Interviewer: The starting design is a nanobody with this sequence: QVQLVESGGGLVQAGGSLRLSCAASGYISSIFIMGWYRQAPGKERELVAGILSSGSFTYYADSVKGRFTISRDNAKNTVYLQMNSLKPEDTAVYYCAAIDSRDPDPEYWGQGTQVTVSS

Its target is the ribosomal subunit interface protein from Spirochaetales: MRTDIKAVHFDLKDPTKEYLEKKFRKISYGERFIEDLHLTLTKENTSFTAEVNVHTHWGELFHLKEEAKDLVEAIDKLFDKLDYKIAKEKSKIQDHHVEKPEKE

Predicted complex (target, then binder):
Amino acid sequence: MRTDIKAVHFDLKDPTKEYLEKKFRKISYGERFIEDLHLTLTKENTSFTAEVNVHTHWGELFHLKEEAKDLVEAIDKLFDKLDYKIAKEKSKIQDHHVEKPEKE
Amino acid sequence: QVQLVESGGGLVQAGGSLRLSCAASGYISSIFIMGWYRQAPGKERELVAGILSSGSFTYYADSVKGRFTISRDNAKNTVYLQMNSLKPEDTAVYYCAAIDSRDPDPEYWGQGTQVTVSS
């Protein structure tokens, strides 16, 4: 799994980078399914946006986004959503019912 | 505005122990990480240890793993660094730092406390 982190309109400090690495560790069970993961954290006027673009090994692309007043809340909500999405995609493969997407 | 006050520095012989404290005050409700940096003469400041406000995540630099322990007391808004098996290489000014989740650009900094480890 290749990861990239971008911060827009603020500086990402070392302790925050270490926290994000912990978050990536918690979804490491999905490492076999994820080829590329691009995380963008953006400071807005009164909030923060956390968003991720994911390329899977089977060619799926998905985008997740969360917004919150606190940076840590936006991060936590995004990773909760990402964890759920990865678990759901893993469950589809384990059921060996491979439904090909009709919309590509 | 967040204010950080360090204490517990001093002179100690190699193999000894010190406990640093960092008390936080002011607008601390959105602080999400507190930690310790150190800076030795002629060197860049380095992150030594960090802890989430919840206490559920800690970080240690490789050079201090197994020797240093970070902890926090939520009732006192204080973070501690227990430093055991001290080496001359640990000699530095130790700074407490905090990151506000609503304004993360400026890390808040204490004034620093000197730790000197003699051989």
């Amino acid at each position: 799994m290749r990861t990239d982190i971008k911060a827009v309109h603020f500086d990402l400090k070392d302790p925050t980078k270490e926290y994000l690495e912990k978050k990536f560790r918690k979804i490491s069970y999905g490492e076999r399914f994820i080829e590329d993961l691009h995380l963008t954290l953006t400071k807005e006027n009164t909030s923060f946006t956390a968003e991720v673009n994911v390329h899977t090994h089977w060619g799926e692309l998905f985008h997740l986004k969360e917004e919150a007043k606190d940076l840590v809340e936006a991060i936590d909500k995004l990773f909760d959503k990402l964890d759920y999405k990865i678990a759901k995609e893993k469950s589809k493969i384990q059921d060996h019912h491979v439904e090909k997407p009709e919309k590509e | 505005q967040v204010q950080l006050v360090e204490s517990g520095g001093g002179l100690v012989q190699a193999g000894g122990s010190l406990r640093l404290s960092c008390a936080a005050s002011g607008y601390i409700s959105s602080i999400f990480i507190m930690g310790w940096y150190r800076q030795a003469p002629g060197k860049e400041r380095e992150l030594v240890a960090g802890i989430l406000s919840s206490g559920s995540f800690t970080y240690y630099a490789d050079s201090v793993k197994g020797r240093f322990t970070i902890s926090r007391d939520n009732a006192k808004n204080t973070v501690y660094l227990q430093m055991n098996s001290l080496k001359p290489e640990d000699t530095a000014v130790y700074y407490c730092a905090a990151i506000d989740s609503r304004d993360p650009d400026p890390e808040y900094w204490g004034q620093g406390t000197q730790v000197t480890v003699s051989s």

With each chain numbered sequentially, not by an antibody scheme, how does the nanobody sit?

Designer: CDR1, CDR2 and two framework residues cover the target helix bearing Pro15, Glu18, Tyr19 and Lys22. CDR3 reaches the target's Phe10, Phe48 and the stretch from Asp70 to Val72. All structures and binding changes here are computed predictions, not laboratory measurements.

Interviewer: Mutations are always in the binder, and the residues they touch are the target's. What about Ser56 to Thr with Pro106 to Tyr?

Designer: Ser56's backbone hydrogen-bonds to Lys22, while Pro106 has no lasting partner. Predicted binding is stronger, and this becomes the working design. Thr56 loses that bond and Tyr106 only grazes Lys13, so the contacts don't explain the gain.

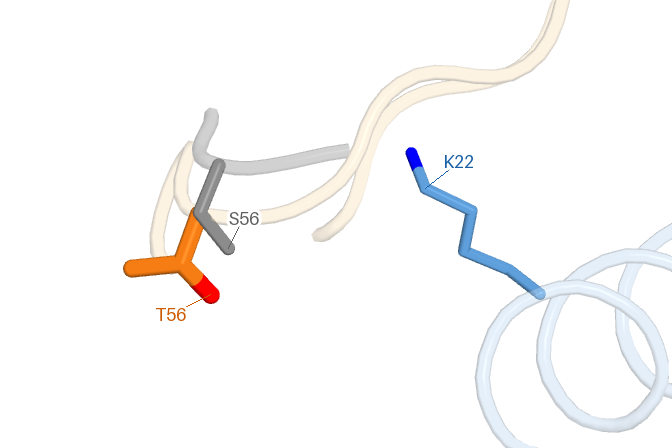
Ser56 to Thr near Lys22, with the old side chain gray, the new one orange and target residues blue. Throughout, dashed lines are the polar contacts of just the one model drawn; some don't hold up in repeat predictions, and the text doesn't count them.

Interviewer: And Ile33 to Lys, in CDR1?

Designer: Ile33 rests on Pro15. The mutation is expected to reduce affinity greatly. No reliable pose emerges, probably because burying a charge against proline's nonpolar ring is costly.

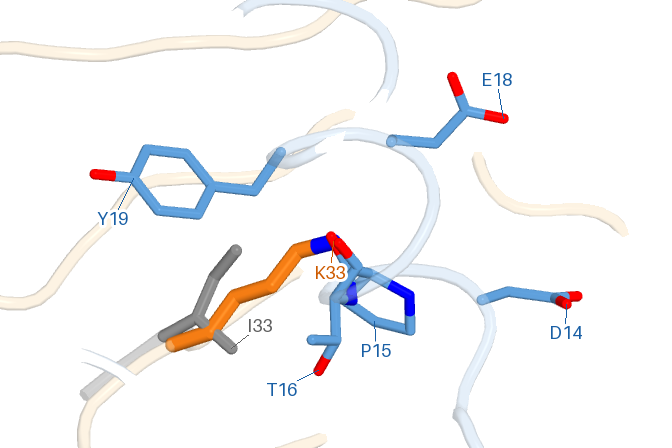
Ile33 to Lys, overlaid on the earlier pose near Pro15.

Interviewer: Leu52 to Ser, Pro104 to Gly and Asp105 to Phe?

Designer: Leu52 touches Tyr19, and Pro104 nestles against Phe10, Phe48 and Leu71. Asp105 contacts Phe10, hydrogen-bonds with Asp11 and Lys13, and forms a salt bridge with Lys43. Predicted binding is far weaker, with no convincing placement. Lost hydrophobic packing, a looser CDR3 and the missing charge could all contribute.

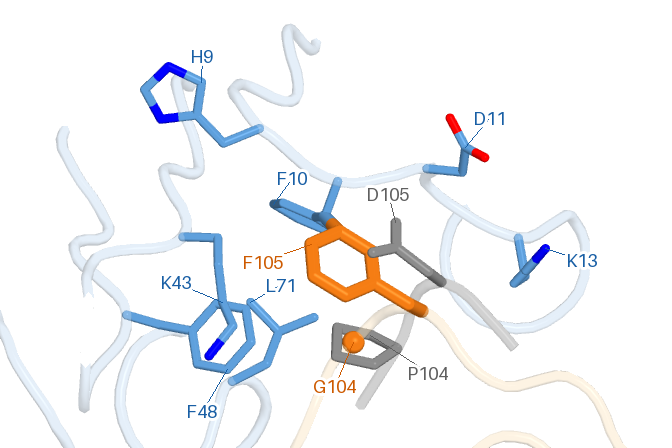
Asp105 to Phe and Pro104 to Gly near Phe10, Lys43 and Phe48.

Interviewer: What does Phe57 to Trp do in CDR2?

Designer: Phe57 lies across Glu18, Tyr19 and Lys22. Predicted binding is about the same, so Phe stays. Trp covers the same residues, apparently gaining nothing from its larger ring, while the binder's Asp103 loses its salt bridge to Lys43.

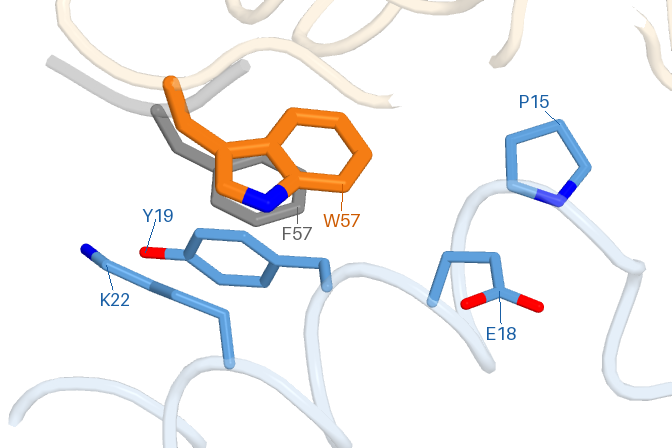
Phe57 to Trp beside Glu18, Tyr19 and Lys22.

Interviewer: Phe32 to Leu with Leu52 to Tyr?

Designer: Phe32 touches Thr16 and Val72, and Leu52 meets Tyr19. This pair is expected to reduce affinity sharply, and its pose is uncertain. Tyr52 may crowd the helix, but either mutation could be responsible.

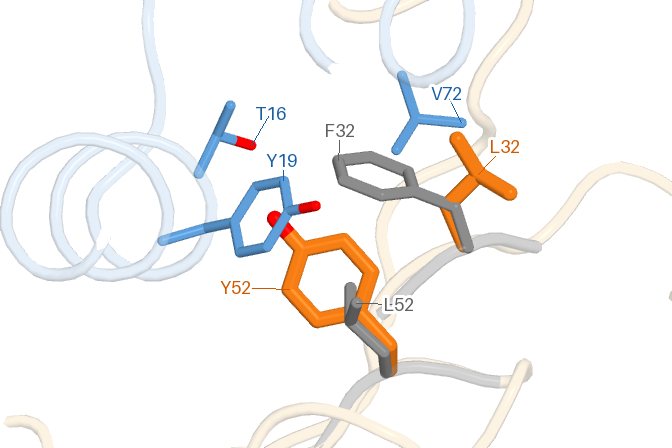
Leu52 to Tyr and Phe32 to Leu, overlaid on the earlier pose near Thr16, Tyr19 and Val72.

Interviewer: Suppose Phe32 to Leu comes with Ser101 to Gly and Pro104 to Gly?

Designer: Phe32 and Pro104 pack as before, and Ser101 hydrogen-bonds to the backbone of Leu71 and Val72. Predicted binding is much weaker, without a dependable pose. The glycines remove a hydroxyl and a rigid ring, plausibly unsettling CDR3, though Leu32 may contribute.

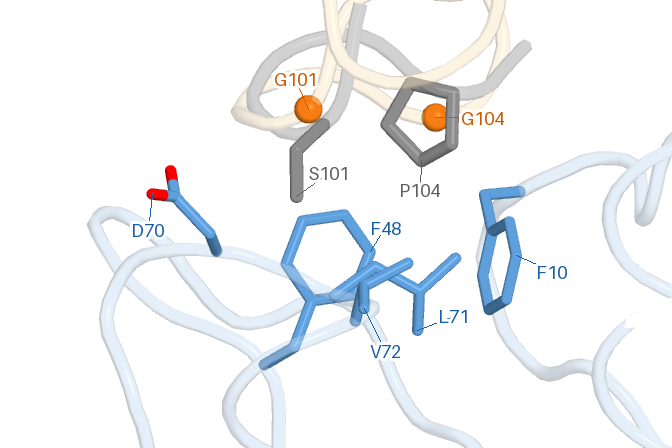
Pro104 to Gly and Ser101 to Gly near Phe10, Phe48, Leu71 and Val72.

Interviewer: Asp105 to Glu?

Designer: Asp105 pairs with Lys43 but sits near the like-charged Asp11. Expected affinity is essentially unchanged, and Asp stays. Glu keeps the salt bridge and Phe10 contact but drops the hydrogen bonds, suggesting those are dispensable.

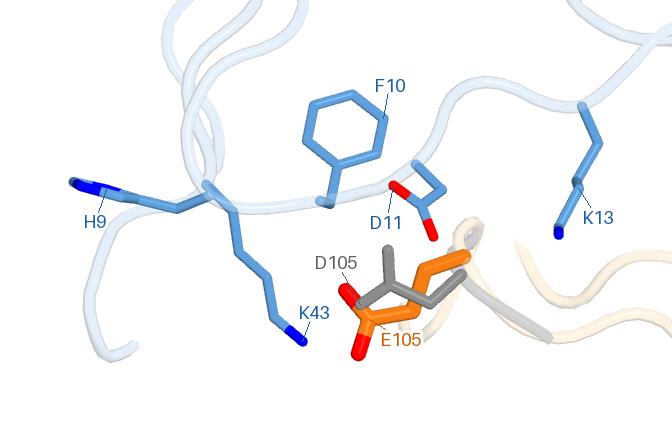
Asp105 to Glu near Phe10, Asp11 and Lys43.

Interviewer: How about Ile33 to Phe with Tyr59 to Leu?

Designer: Ile33 sits on Pro15, and Tyr59 on Glu18. Predicted binding is weaker. Both replacements keep those partners, but the framework's Tyr37 and Leu47 lose contact with the helix. The bulkier Phe33 may prop it away, although Leu59 could also matter.

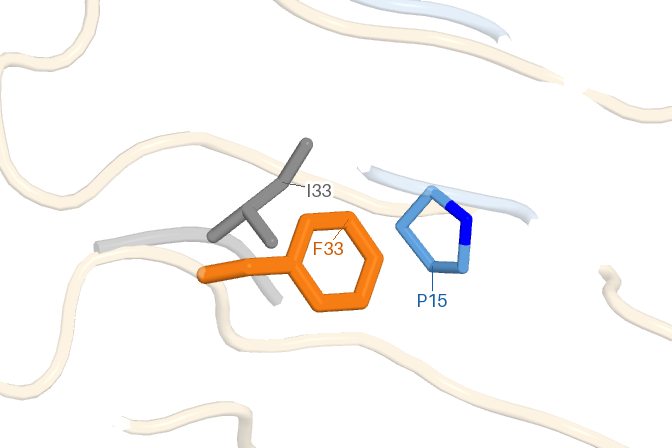
Ile33 to Phe beside Pro15.

Interviewer: Phe57 to Ile?

Designer: That replaces the ring spanning Glu18, Tyr19 and Lys22. It is expected to enhance affinity and joins the working design. Ile57 makes only a backbone hydrogen bond to Lys22, while the binder's Phe32 and Thr58 now reach Tyr19. A side chain smaller than Phe or Trp may let its neighbours settle closer.

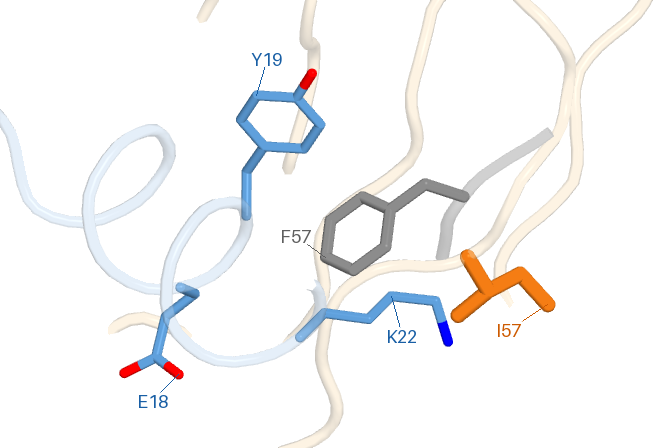
Phe57 to Ile beside Glu18, Tyr19 and Lys22.

Interviewer: Ile28 to Leu, Ile31 to Phe and Asp103 to Asn?

Designer: Neither isoleucine consistently touches the target, and Asp103 pairs with Lys43. Predicted binding hardly moves, so none is kept. Phe31 gains Asp70, Val72 and Glu73, but Asn103 only brushes Lys43, and the binder's Phe32 loses Tyr19 and Val72. Gains and losses may cancel.

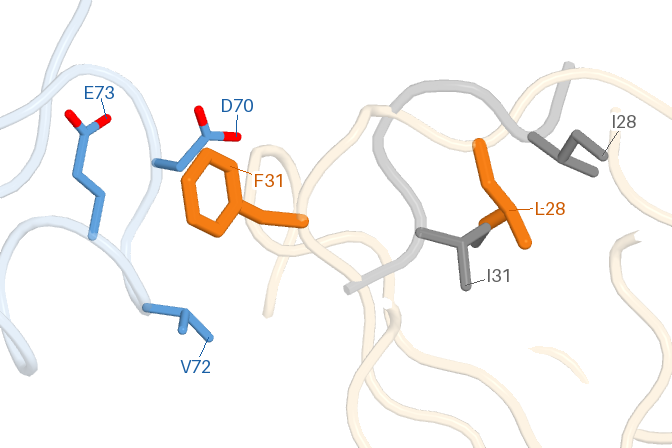
Ile31 to Phe and Ile28 to Leu with Asp70, Val72 and Glu73, the old binder overlaid on the new pose.

Interviewer: Ile33 to Arg, Pro104 to Gly and Asp105 to Leu?

Designer: Ile33 now touches Pro15 and Tyr19, Pro104 occupies the Phe10 patch, and Asp105 bridges to Lys43. Predicted binding is far weaker. No trustworthy pose remains, perhaps because a charge enters a nonpolar site while CDR3 loses two anchors.

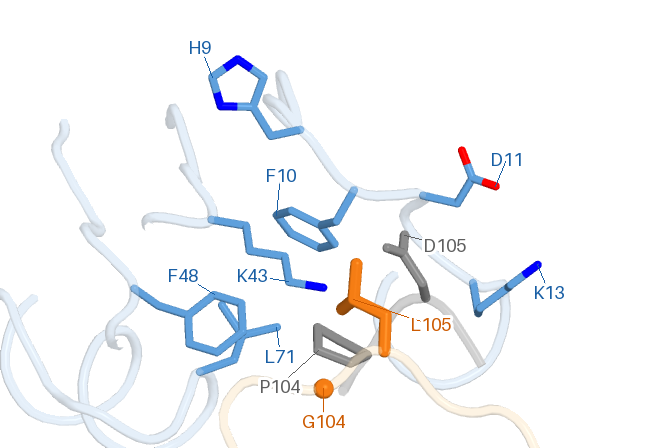
Asp105 to Leu and Pro104 to Gly, overlaid on the earlier pose near Phe10 and Lys43.

Interviewer: What about Ile31 to Phe, Phe32 to Thr and Asp103 to Asn?

Designer: Ile31 is free, Phe32 touches Thr16, Tyr19 and Val72, and Asp103 pairs with Lys43. This variant is expected to enhance affinity and becomes the working design. Phe31 covers Asp70, Val72 and Glu73, Thr32 stands clear, and Asn103 skims Lys43. The binder's Ile33 and Leu52 also reach Val72. The similar variant with Leu28 and Phe32 made no difference, so perhaps Phe31 pays off when its neighbour is smaller.

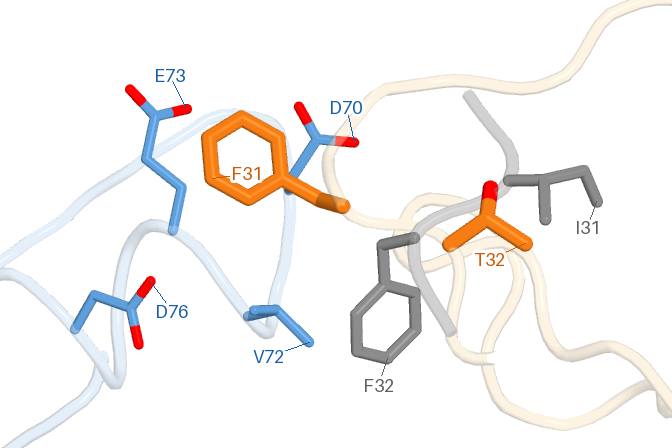
Ile31 to Phe and Phe32 to Thr near Asp70, Val72 and Glu73, the old binder overlaid on the new pose.

Interviewer: Tyr59 to Arg?

Designer: Tyr59 leans on Glu18. Predicted binding is much weaker, even though Arg forms salt bridges with Glu18 and Glu21. It also approaches the target's Arg25, and the framework's Tyr37 and Leu47 leave Pro15. Exposed salt bridges probably cannot repay that repulsion and lost packing.

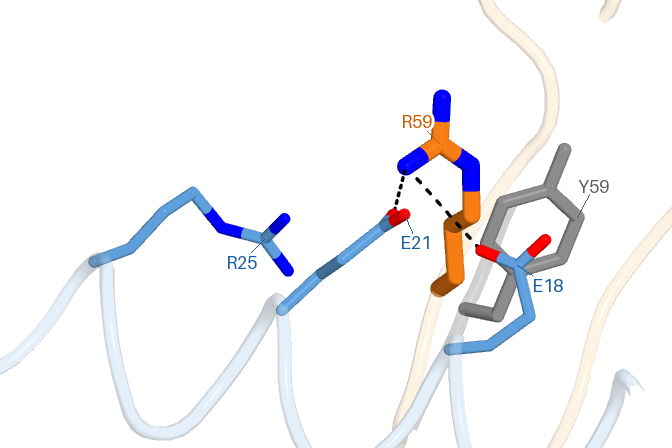
Tyr59 to Arg near Glu18, Glu21 and Arg25.

Interviewer: Thr58 to Phe with Tyr59 to Asn?

Designer: Thr58 touches Tyr19, and Tyr59 touches Glu18. These mutations are expected to reduce affinity. Phe58 spreads over Glu18, Tyr19 and Lys22, but Asn59 hardly reaches the target, and the framework again leaves Pro15. That hints that Tyr59 helps seat the framework.

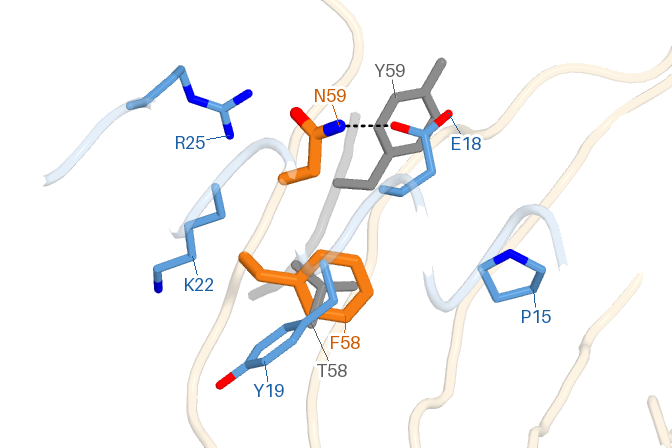
Thr58 to Phe and Tyr59 to Asn near Glu18, Tyr19 and Lys22.

Interviewer: And Phe31 to Ala?

Designer: Phe31 covers Asp70, Val72 and Glu73. Without its ring, predicted binding is weaker. Ala reaches only Asp70, and the binder's Ser101 trades its side-chain bonds to the Leu71 and Val72 backbone for one to Asp70. The ring seems both to pack and to help position CDR3.

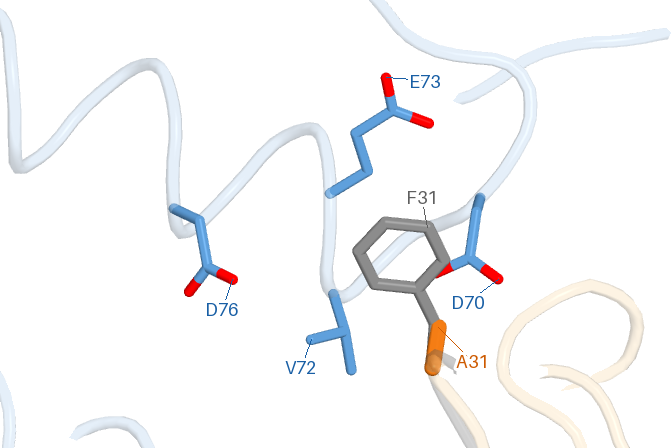
Phe31 to Ala near Asp70, Val72 and Glu73.

Interviewer: Ile33 to Val?

Designer: Ile33 spans Pro15 and Val72. Removing one methyl group is expected to reduce affinity greatly. Val keeps Pro15 but misses Val72, and the binder's Arg102 loses Lys69. Reaching both helices appears important, though the contact changes are modest for such a drop.

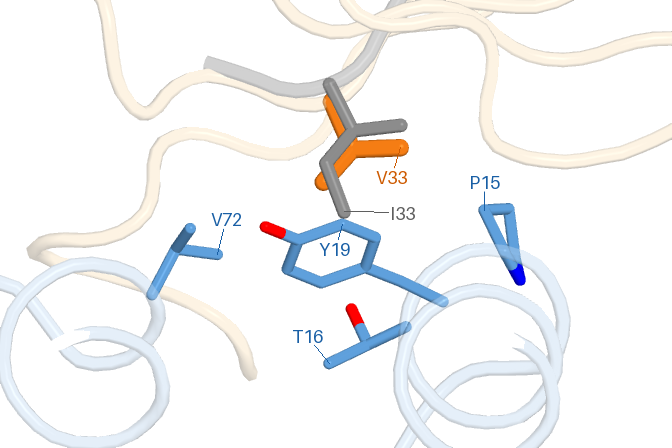
Ile33 to Val near Pro15 and Val72.

Interviewer: What happens with Ser101 to Arg?

Designer: Ser101 tucks against Asp70 and Val72, bonding to the target backbone. Predicted binding is far weaker, with no clear pose. Arg probably cannot fit where the small hydroxyl sits.

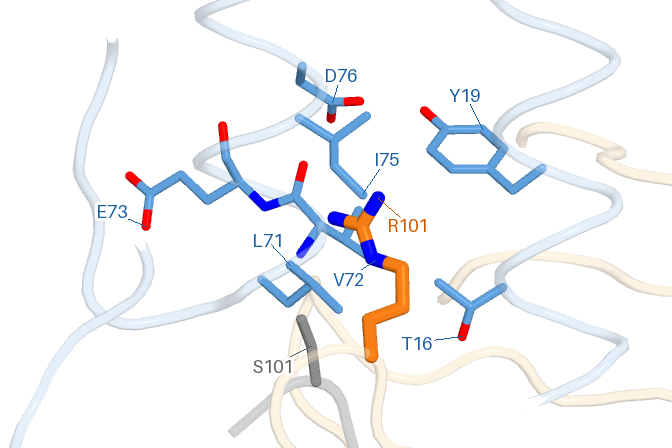
Ser101 to Arg, overlaid on the earlier pose near Leu71 and Val72.

Interviewer: Ile33 to Tyr?

Designer: Ile33 again starts between Pro15 and Val72. Tyr is expected to reduce affinity severely. The binder cannot be placed reliably, likely because the ring is too large for this gap.

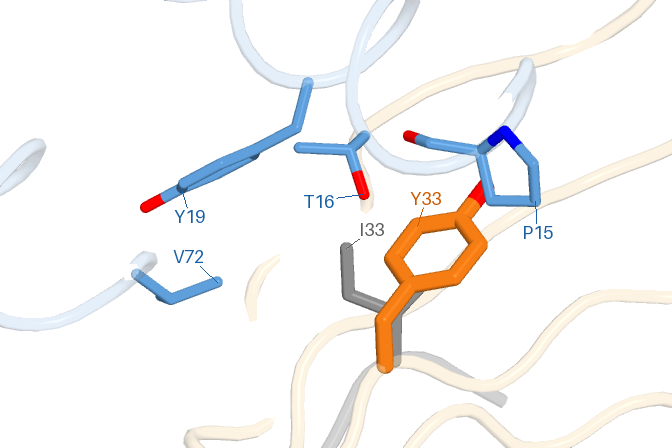
Ile33 to Tyr, overlaid on the earlier pose near Pro15 and Val72.

Interviewer: Phe31 to Leu with Tyr59 to Ile?

Designer: Phe31 lies over Asp70, Val72 and Glu73, and Tyr59 over Glu18. Predicted binding is much weaker, and the pose is unresolved. Branched side chains may substitute poorly for flat rings, but the two effects cannot be separated.

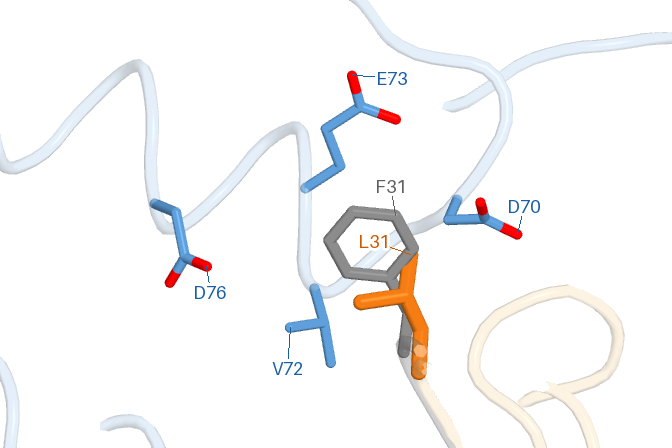
Phe31 to Leu near Asp70, Val72 and Glu73.

Interviewer: Which design is best overall?

Designer: The one carrying Ile31 to Phe, Phe32 to Thr, Ser56 to Thr, Phe57 to Ile, Asp103 to Asn and Pro106 to Tyr. Its predicted binding is far stronger than the starting design's, with moderate confidence in the modelled interface.

Its sequence is: QVQLVESGGGLVQAGGSLRLSCAASGYISSFTIMGWYRQAPGKERELVAGILSSGTITYYADSVKGRFTISRDNAKNTVYLQMNSLKPEDTAVYYCAAIDSRNPDYEYWGQGTQVTVSS

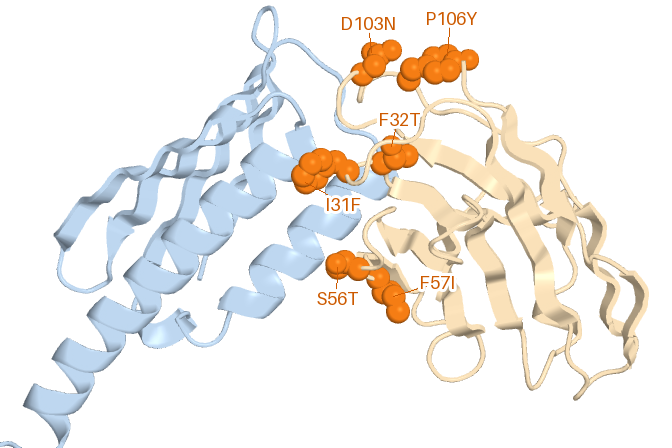
The final complex, with the target pale blue, the binder pale orange and side chains that differ from the start as orange spheres.

Interviewer: So what does this target want from a binder?

Designer: The predictions favor closely fitted nonpolar packing around the target's Pro15 and Val72. On the binder, that means Ile at 33, Phe at 31, perhaps with a small neighbour at 32, and Ile over an aromatic at 57. They favor Tyr at 59, with Tyr37 and Leu47 seated on the target helix.

In CDR3, they favor a small hydrogen-bonding Ser at 101 and accept either Asp or Glu at 105, facing the target's Lys43. The binder's Pro104 and Leu52 look worth keeping for their hydrophobic contacts, though that evidence comes only from combined mutations. The predictions argue against charge or a change of size at 33, Arg at 59 or 101, glycines in place of CDR3's anchors, and new contacts that come at the cost of framework packing.